A patch of protein that mixes acids, bases and oily side chains is awkward to bind: a partner has to cover the hydrophobic parts without setting like charges side by side. The target here, a bacterial TusA family sulfurtransferase, presented such a patch across helix, strand and loop, and the binder was an antibody Fv.

Target sequence: MKPKADHYLDLRGIIPPISLLKVTQMFREMKPNEILEILGRDPDTRTDMFKILPDFAYDLIVMEEMEQDASYRVQVKKRTDIRNK

Starting design: VH: DVQLQESGPSLVKPSQTLSLTCSVTGDSVTRGQWSWIRKFPGNRLEYMGYVSSDGSTSYNPSLKSRISITRDTSKNQYYLDLNSVTTEDTATYYCANRRGYYWGQGTLVTVSA VL: DIVLTQSPATLSVTPGNSVSLSCRASQSIGKLLHWYQQKSHESPRLLIKYADDRLSGIPSRFRGRGRGTRFRLSINSVETEDFGMYFCQQTSRLLPTFGGGTKLEIK

Co-folded model of the target and the binder:
């Protein structure tokens, strides 16, 4: 069962530099335990997204590809214990 | 630093439940995603499943009728239960975080009459 | 779903020589391909994430490349400590899967 997301970004048709900026800005502004759903089509942007988000700052909840147009759907949940140490 | 350590029996009889514990230090099992992976004789690795920070699980479809991954947050441990084992479940079992940065040392479990 | 095929199954090399290990995916996985090393009686060790992003503390003689369905791990000037098993892993689906491995052994 796929959980409901608190935030949505549709990156299909958006150029990669803007896509990554949107992801980092949204993630920074999210509250702990909130879920961001990302819809995209460019596999390089998907890879870069996972590189730029802090590895220990989120849990991956959903990762799938859509049959019809090869788009991807990703859900990340921001972790509750993101502290500056 | 984060450390993981497997514990449990090294020998299990066919048809029984294989039960293992992963003890975590240096991080909380309530944070992140925590996995079980096994290596068969012949060096094939199989990702068995993981438990997420909210307690939800994701299992390998080939194991979904037999596998359970649970946790005890007060002991900072998570567990593998694999039901109805056969000799084909003989393997070295590892706990690891889902990202693969931290692994236990592994424990060999033999399934034999 | 995603099958990762590693080749060769065994690779014999004299220390000081360079080698290249192959991993092929049955479907495109972008760069969501990672490399692990496992020496005898040790746990797997993550070397490279995202096809070519070497982890901190991993010697620069390890280099990854590739995207889509074809990936390679290169080891320049193999050292005696490098012998063991090498596995690729994909994370393009919620559940990761591993390739069958390549054994790197002394010639």
């Amino acid at each position: 069962m796929k959980p409901k997301a608190d935030h949505y970004l549709d990156l299909r048709g958006i150029i990669p530099p803007i896509s990554l900026l949107k992801v980092t800005q949204m993630f920074r502004e999210m509250k702990p335990n909130e879920i961001l759903e990302i819809l995209g089509r460019d596999p390089d942007t998907r890879t870069d997204m996972f590189k730029i988000l802090p590895d220990f700052a989120y849990d991956l909840i959903v990762m799938e590809e859509m049959e019809q147009d090869a788009s991807y759907r990703v859900q990340v949940k921001k972790r509750t214990d993101i502290r500056n140490k | 630093d984060v450390q993981l350590q497997e514990s449990g029996p090294s020998l299990v009889k066919p048809s029984q439940t294989l039960s293992l514990t992963c003890s975590v230090t240096g991080d909380s099992v309530t944070r992140g995603q925590w996995s079980w992976i096994r290596k068969f004789p012949g060096n094939r690795l199989e990702y068995m499943g993981y438990v997420s920070s909210d307690g939800s699980t994701s299992y390998n479809p080939s194991l979904k009728s037999r596998i359970s991954i649970t946790r005890d947050t007060s002991k900072n441990q998570y567990y593998l239960d694999l039901n109805s084992v056969t000799t084909e479940d003989t393997a070295t079992y590892y706990c690891a975080n889902r990202r693969g940065y931290y692994w236990g040392q592994g424990t060999l479990v033999t399934v034999s009459a | 779903d995603i099958v990762l095929t590693q080749s060769p199954a065994t690779l014999s090399v004299t220390p000081g020589n360079s080698v290249s290990l192959s991993c092929r995916a049955s479907q495109s996985i972008g760069k969501l391909l990672h490399w692990y090393q496992q020496k005898s009686h040790e746990s797997p060790r993550l070397l490279i994430k995202y096809a070519d992003d070497r982890l901190s503390g991993i010697p620069s003689r390890f280099r990854g490349r590739g995207r889509g369905t074809r990936f390679r791990l290169s080891i320049n000037s193999v050292e005696t400590e490098d012998f063991g098993m090498y596995f690729c892993q994909q994370t393009s689906r919620l559940l990761p899967t591993f390739g069958g491995g390549t054994k790197l052994e002394i010639k």

All structures and outcomes below were computed, and none was confirmed by experiment. Residues are numbered sequentially along each chain. Each variant was made from, and compared with, the best design so far, and only improvements were carried forward.

## Heavy-chain 101 and light-chain 50

Leucine in place of heavy-chain Tyr101, with aspartate in place of light-chain Tyr50, was predicted to be deleterious. CDR-H3 and CDR-L2 each lost an aromatic ring, but neither this variant nor the starting design docked reliably, so contacts offered no explanation.

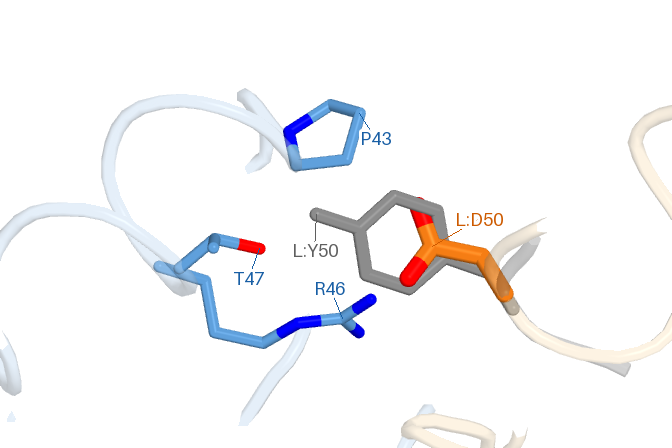
Light-chain Tyr50 (old side chain, gray) to aspartate (new, orange) near target Pro43, Arg46 and Thr47 (blue), with the old binder laid onto the new pose. Dashes in these pictures mark polar contacts in a single prediction; the description keeps to bonds found in a majority of the models.

## Light-chain 31

Aspartate in place of light-chain Lys31, in CDR-L1, lowered predicted affinity. The antibody's placement remained uncertain, leaving the cost of this charge reversal unexplained.

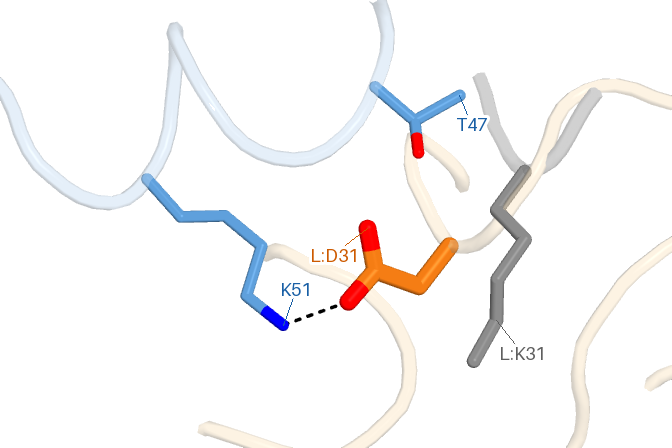
Light-chain Lys31 to aspartate, with target Thr47 and Lys51.

## Heavy-chain 99

Asparagine in place of heavy-chain Arg99 was predicted to be beneficial and was kept. The complex now had a well-defined arrangement, in which this CDR-H3 asparagine hydrogen-bonded to the backbone of target Asp55. Arginine may have been a poor neighbour for target Arg79.

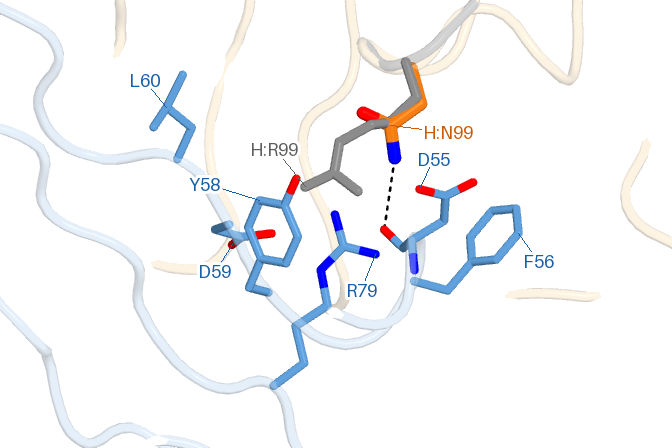
Heavy-chain Arg99 to asparagine, with target Asp55, Phe56 and Arg79.

## Light-chain 50

Glycine in place of light-chain Tyr50 was predicted to weaken binding greatly. The tyrosine had rested against target Thr47, Phe50 and Lys51, and without it the docking became uncertain. Its broad ring probably covered this helix in a way that glycine, and the earlier aspartate, could not.

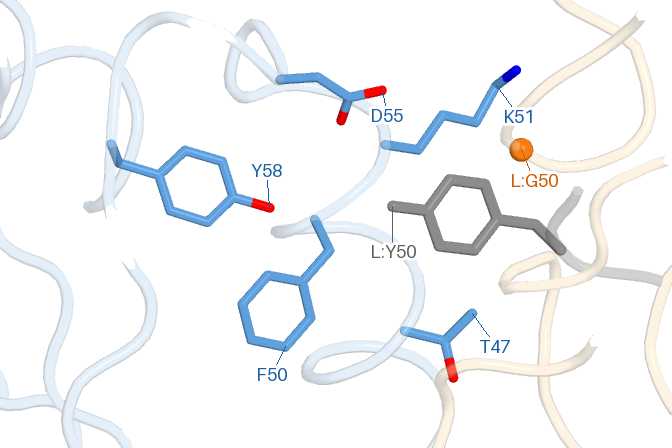
Light-chain Tyr50 to glycine, with target Thr47, Phe50 and Lys51.

## Light-chain 31 revisited

With glutamine in place of light-chain Lys31, predicted affinity was much higher, and the mutation was retained. Both residues touched target Thr47 and hydrogen-bonded to it through their own backbone. But lysine had put a positive charge beside target Lys51, whereas glutamine formed a hydrogen bond with it. Relief of repulsion likely helped, though aspartate's poor showing in the starting design suggests that the neutral amide or its reach also mattered.

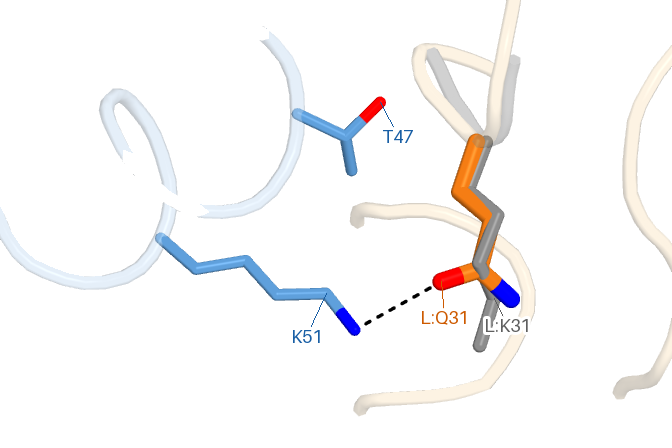
Light-chain Lys31 to glutamine, with target Thr47 and Lys51.

## Heavy-chain 101 and light-chain 32

Histidine in place of heavy-chain Tyr101, with asparagine in place of light-chain Leu32, was predicted to be severely damaging. The tyrosine had hydrogen-bonded to target Asp55 and lain against it and Phe56, while the CDR-L1 leucine had covered target Arg46, Thr47 and Phe50. The more polar pair gave no dependable complex, and either mutation could have been responsible.

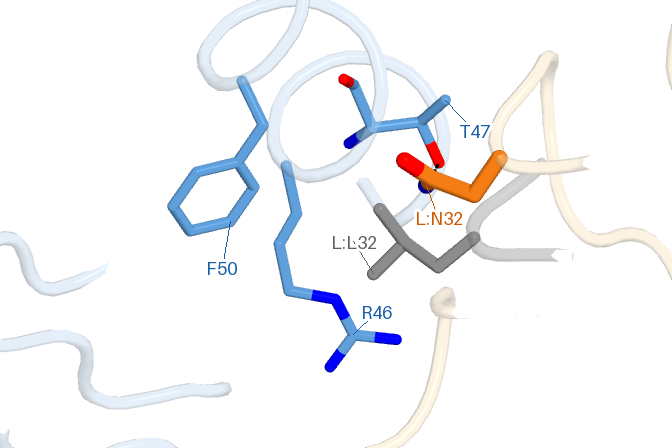
Light-chain Leu32 to asparagine, with target Arg46, Thr47 and Phe50.

## Light-chain 93

Isoleucine in place of light-chain Arg93, in CDR-L3, sharply lowered predicted affinity. A salt bridge to target Glu65 gave way to a glancing contact with target Met63. Light-chain Ser92 gained a hydrogen bond to target Arg46, apparently too little to replace the charge pair.

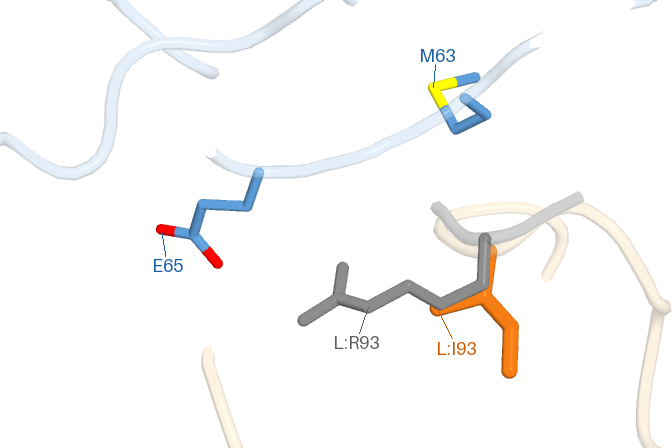
Light-chain Arg93 to isoleucine, with target Met63 and Glu65.

## Heavy-chain 56 and 58

Aspartate in place of heavy-chain Ser56, with threonine in place of heavy-chain Ser58, was predicted to be advantageous, and both were carried forward. Neither CDR-H2 position touched the target consistently before or after, so contacts did not account for the gain.

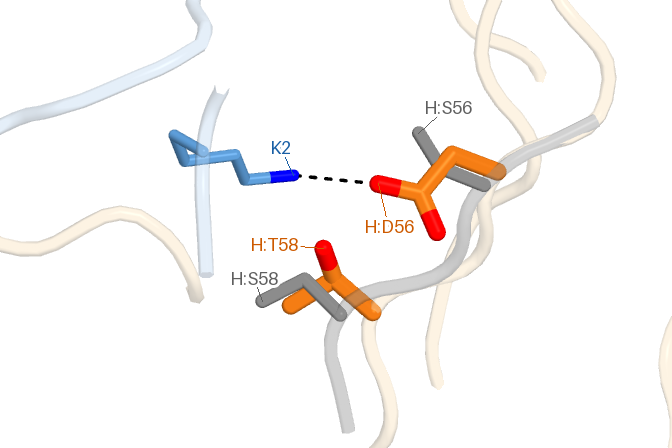
Heavy-chain Ser56 to aspartate and Ser58 to threonine, with target Lys2.

## Light-chain 49 and 94

Arginine in place of light-chain Lys49, with tryptophan in place of light-chain Leu94, was predicted to be strongly deleterious. The framework lysine had only grazed target Asp55, but the CDR-L3 leucine had nestled against target Leu60, Ile61 and Val62. The variant could not be placed reliably. Tryptophan may have been too bulky for that strand, although it was not tested alone.

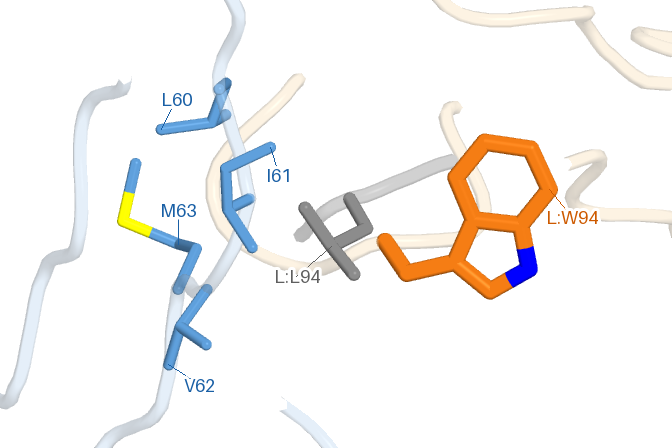
Light-chain Leu94 to tryptophan beside target Leu60 through Met63, with the variant laid onto the earlier design's pose.

## Heavy-chain 99 and 101

Glutamate in place of heavy-chain Asn99, with phenylalanine in place of heavy-chain Tyr101, was predicted to strengthen binding, giving a new best design so far. Glutamate traded contact with target Phe56 for a salt bridge to target Arg79. Phenylalanine lost the hydrogen bond to target Asp55 but lay against both Asp55 and Phe56. The progression from positive to neutral to negative at heavy-chain 99 fitted an attraction to that arginine, though the two mutations' contributions could not be separated.

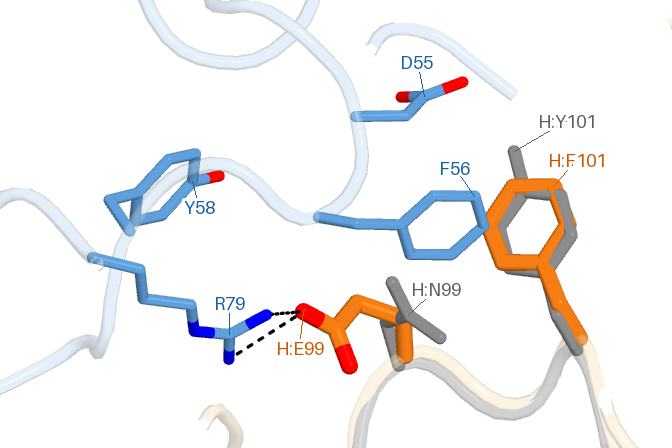
Heavy-chain Asn99 to glutamate and Tyr101 to phenylalanine, with target Asp55, Phe56 and Arg79.

## Heavy-chain 31 and 101

With tyrosine in place of heavy-chain Arg31 and isoleucine in place of heavy-chain Phe101, predicted affinity was lower. The CDR-H1 arginine had hydrogen-bonded to the target backbone at Phe56, Thr80 and Asp81, whereas tyrosine merely leaned on Thr80. Isoleucine still reached target Phe56 but no longer Asp55. Both losses plausibly contributed.

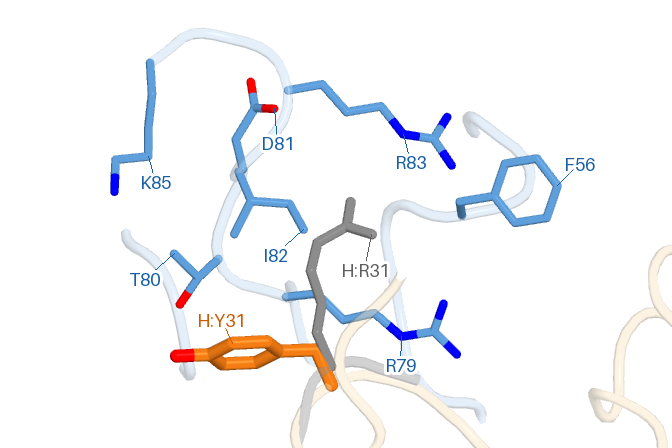
Heavy-chain Arg31 to tyrosine, with target Phe56, Arg79, Thr80 and Asp81.

## Heavy-chain 50 and 53

Serine in place of heavy-chain Tyr50, with valine in place of heavy-chain Ser53, was predicted to be highly damaging. The first of these CDR-H2 mutations removed only a faint contact with target Leu60. The second exchanged side-chain and backbone hydrogen bonds to target Asp59 for contact with target Lys77, and packing elsewhere on target Leu60, Val62 and Arg79 disappeared. Valine's lack of a hydroxyl was a plausible cause.

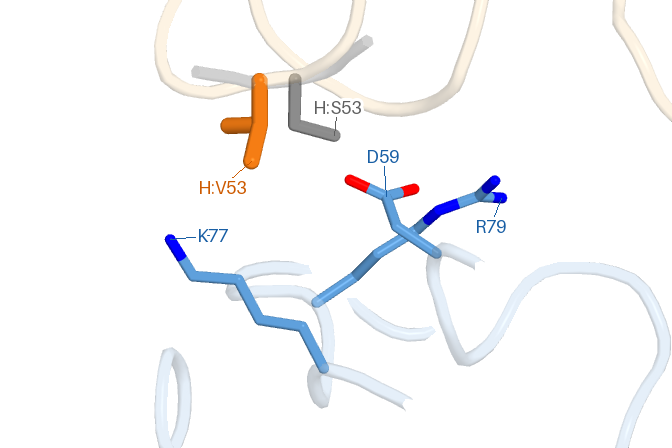
Heavy-chain Ser53 to valine, with target Asp59, Lys77 and Arg79.

## Heavy-chain 32 and 52

Tryptophan in place of heavy-chain Gly32, with asparagine in place of heavy-chain Ser52, left predicted affinity far lower. Both original residues had only skimmed the target, as did the new asparagine. Tryptophan reached target Phe56 from CDR-H1, but heavy-chain Arg31 and Phe101 lost their hold on that residue, suggesting that the large ring displaced them.

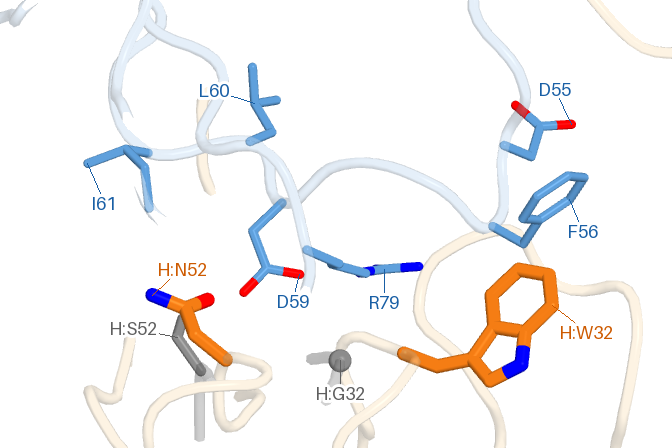
Heavy-chain Gly32 to tryptophan and Ser52 to asparagine, with target Phe56, Asp59, Leu60 and Arg79.

## Heavy-chain 27 and 98

Leucine in place of heavy-chain Asp27, with threonine in place of heavy-chain Arg98, was predicted to weaken binding substantially. The CDR-H1 aspartate had made no lasting target contact, while the CDR-H3 arginine had lain against target Leu60. No clear docking survived, perhaps because threonine was too short or because either loop changed shape.

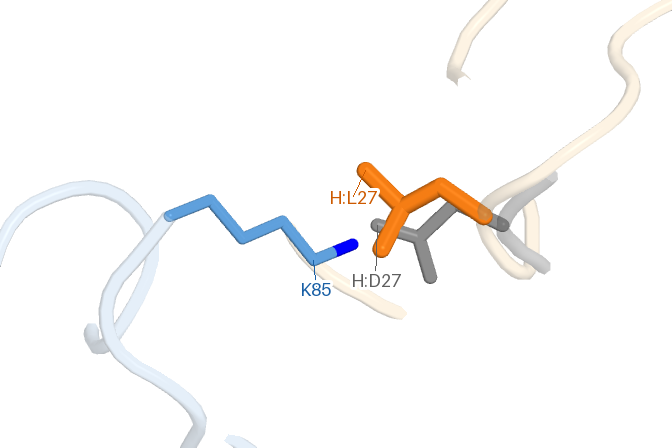
Heavy-chain Asp27 to leucine near target Lys85, with the variant laid onto the earlier design's pose.

## Heavy-chain 26 and 33

Threonine in place of heavy-chain Gly26, with leucine in place of heavy-chain Gln33, was predicted to be very deleterious. Of these CDR-H1 positions, only 33 engaged the target steadily. Leucine still touched target Asp59 but could not reproduce glutamine's hydrogen bond to the backbone of target Leu60. Heavy-chain Arg31 also lost its bonds to target Phe56 and Thr80 while bonding to target Arg79, hinting that the loop had shifted.

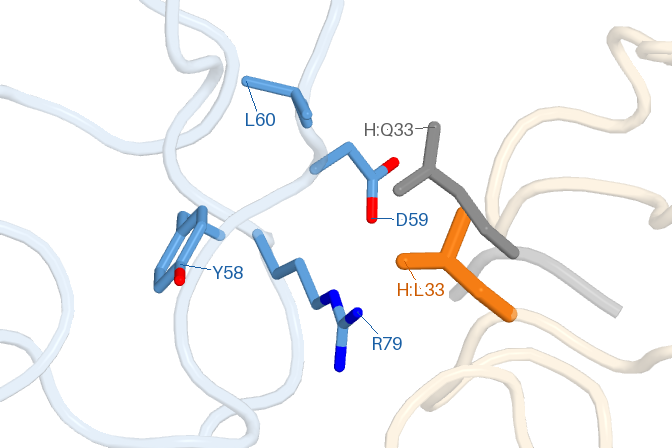
Heavy-chain Gln33 to leucine, with target Asp59, Leu60 and Arg79.

## Heavy-chain 32 and light-chain 31

With aspartate in place of heavy-chain Gly32 and lysine in place of light-chain Gln31, predicted affinity fell steeply. Aspartate gained salt bridges to target Arg79 and Arg83, yet heavy-chain Arg31 again lost its bonds to the backbone of target Phe56 and Thr80. Lysine undid an earlier improvement and here lacked the backbone hydrogen bond to target Thr47. The new charge pairs seemingly could not offset these losses.

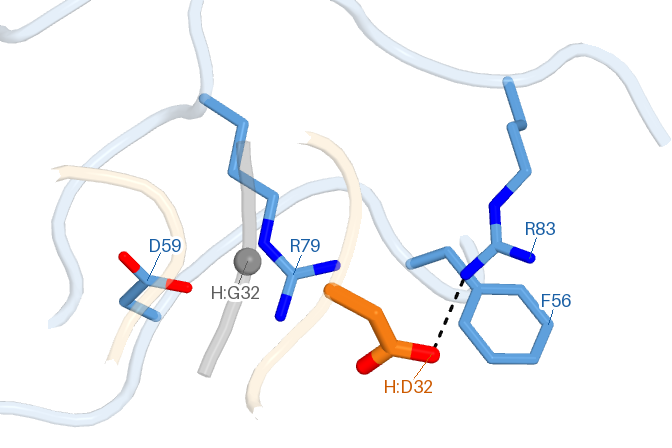
Heavy-chain Gly32 to aspartate, with target Phe56, Asp59, Arg79 and Arg83.

## What the target asks of a binder

The best design overall was the variant that introduced heavy-chain Glu99 and Phe101, which also carried heavy-chain Asp56 and Thr58 and light-chain Gln31. Its predicted affinity was far higher than the starting design's, and its interface was modelled with confidence.

Final design: VH: DVQLQESGPSLVKPSQTLSLTCSVTGDSVTRGQWSWIRKFPGNRLEYMGYVSSDGDTTYNPSLKSRISITRDTSKNQYYLDLNSVTTEDTATYYCANREGFYWGQGTLVTVSA VL: DIVLTQSPATLSVTPGNSVSLSCRASQSIGQLLHWYQQKSHESPRLLIKYADDRLSGIPSRFRGRGRGTRFRLSINSVETEDFGMYFCQQTSRLLPTFGGGTKLEIK

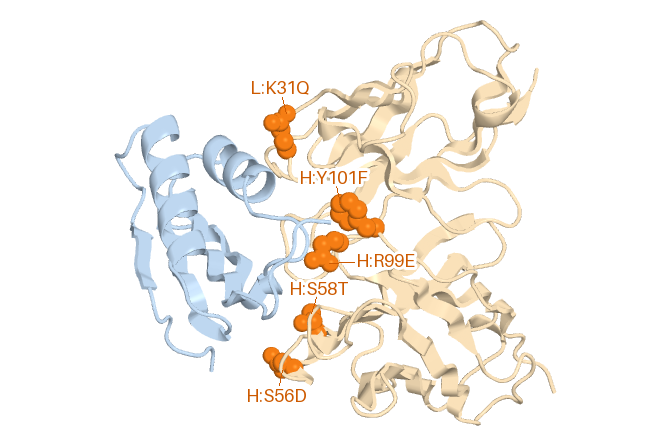
The final complex, with the target pale blue, the binder pale orange and side chains that differ from the start as orange spheres.

The predictions favored hydrophobic cover for the target's helix, strand and loop: light-chain Tyr50 and Leu32 around target Thr47, light-chain Leu94 along target Leu60 through Met63, and the rings of heavy-chain Phe101 and Tyr102 on target Phe56. Heavy-chain Arg98 added packing on target Leu60.

They also favored complementary charges, with light-chain Arg93 facing target Glu65 and heavy-chain Glu99 facing target Arg79. Other salt bridges, never tested by mutation, joined heavy-chain Asp54 to target Lys77, light-chain Asp52 to target Lys51 and light-chain Arg67 to target Asp44. Hydrogen-bonding side chains were preferred at heavy-chain Arg31 and Gln33, against the target backbone, and at heavy-chain Ser53, against target Asp59. At light-chain 31, neutral glutamine fared best.

The predictions disfavored positive charge beside target Lys51 or at heavy-chain 99, loss of the ring at light-chain 50, and hydrophobic replacements for polar anchors. On the less certain evidence of paired mutations, they also argued against added bulk at heavy-chain Gly32 or light-chain Leu94.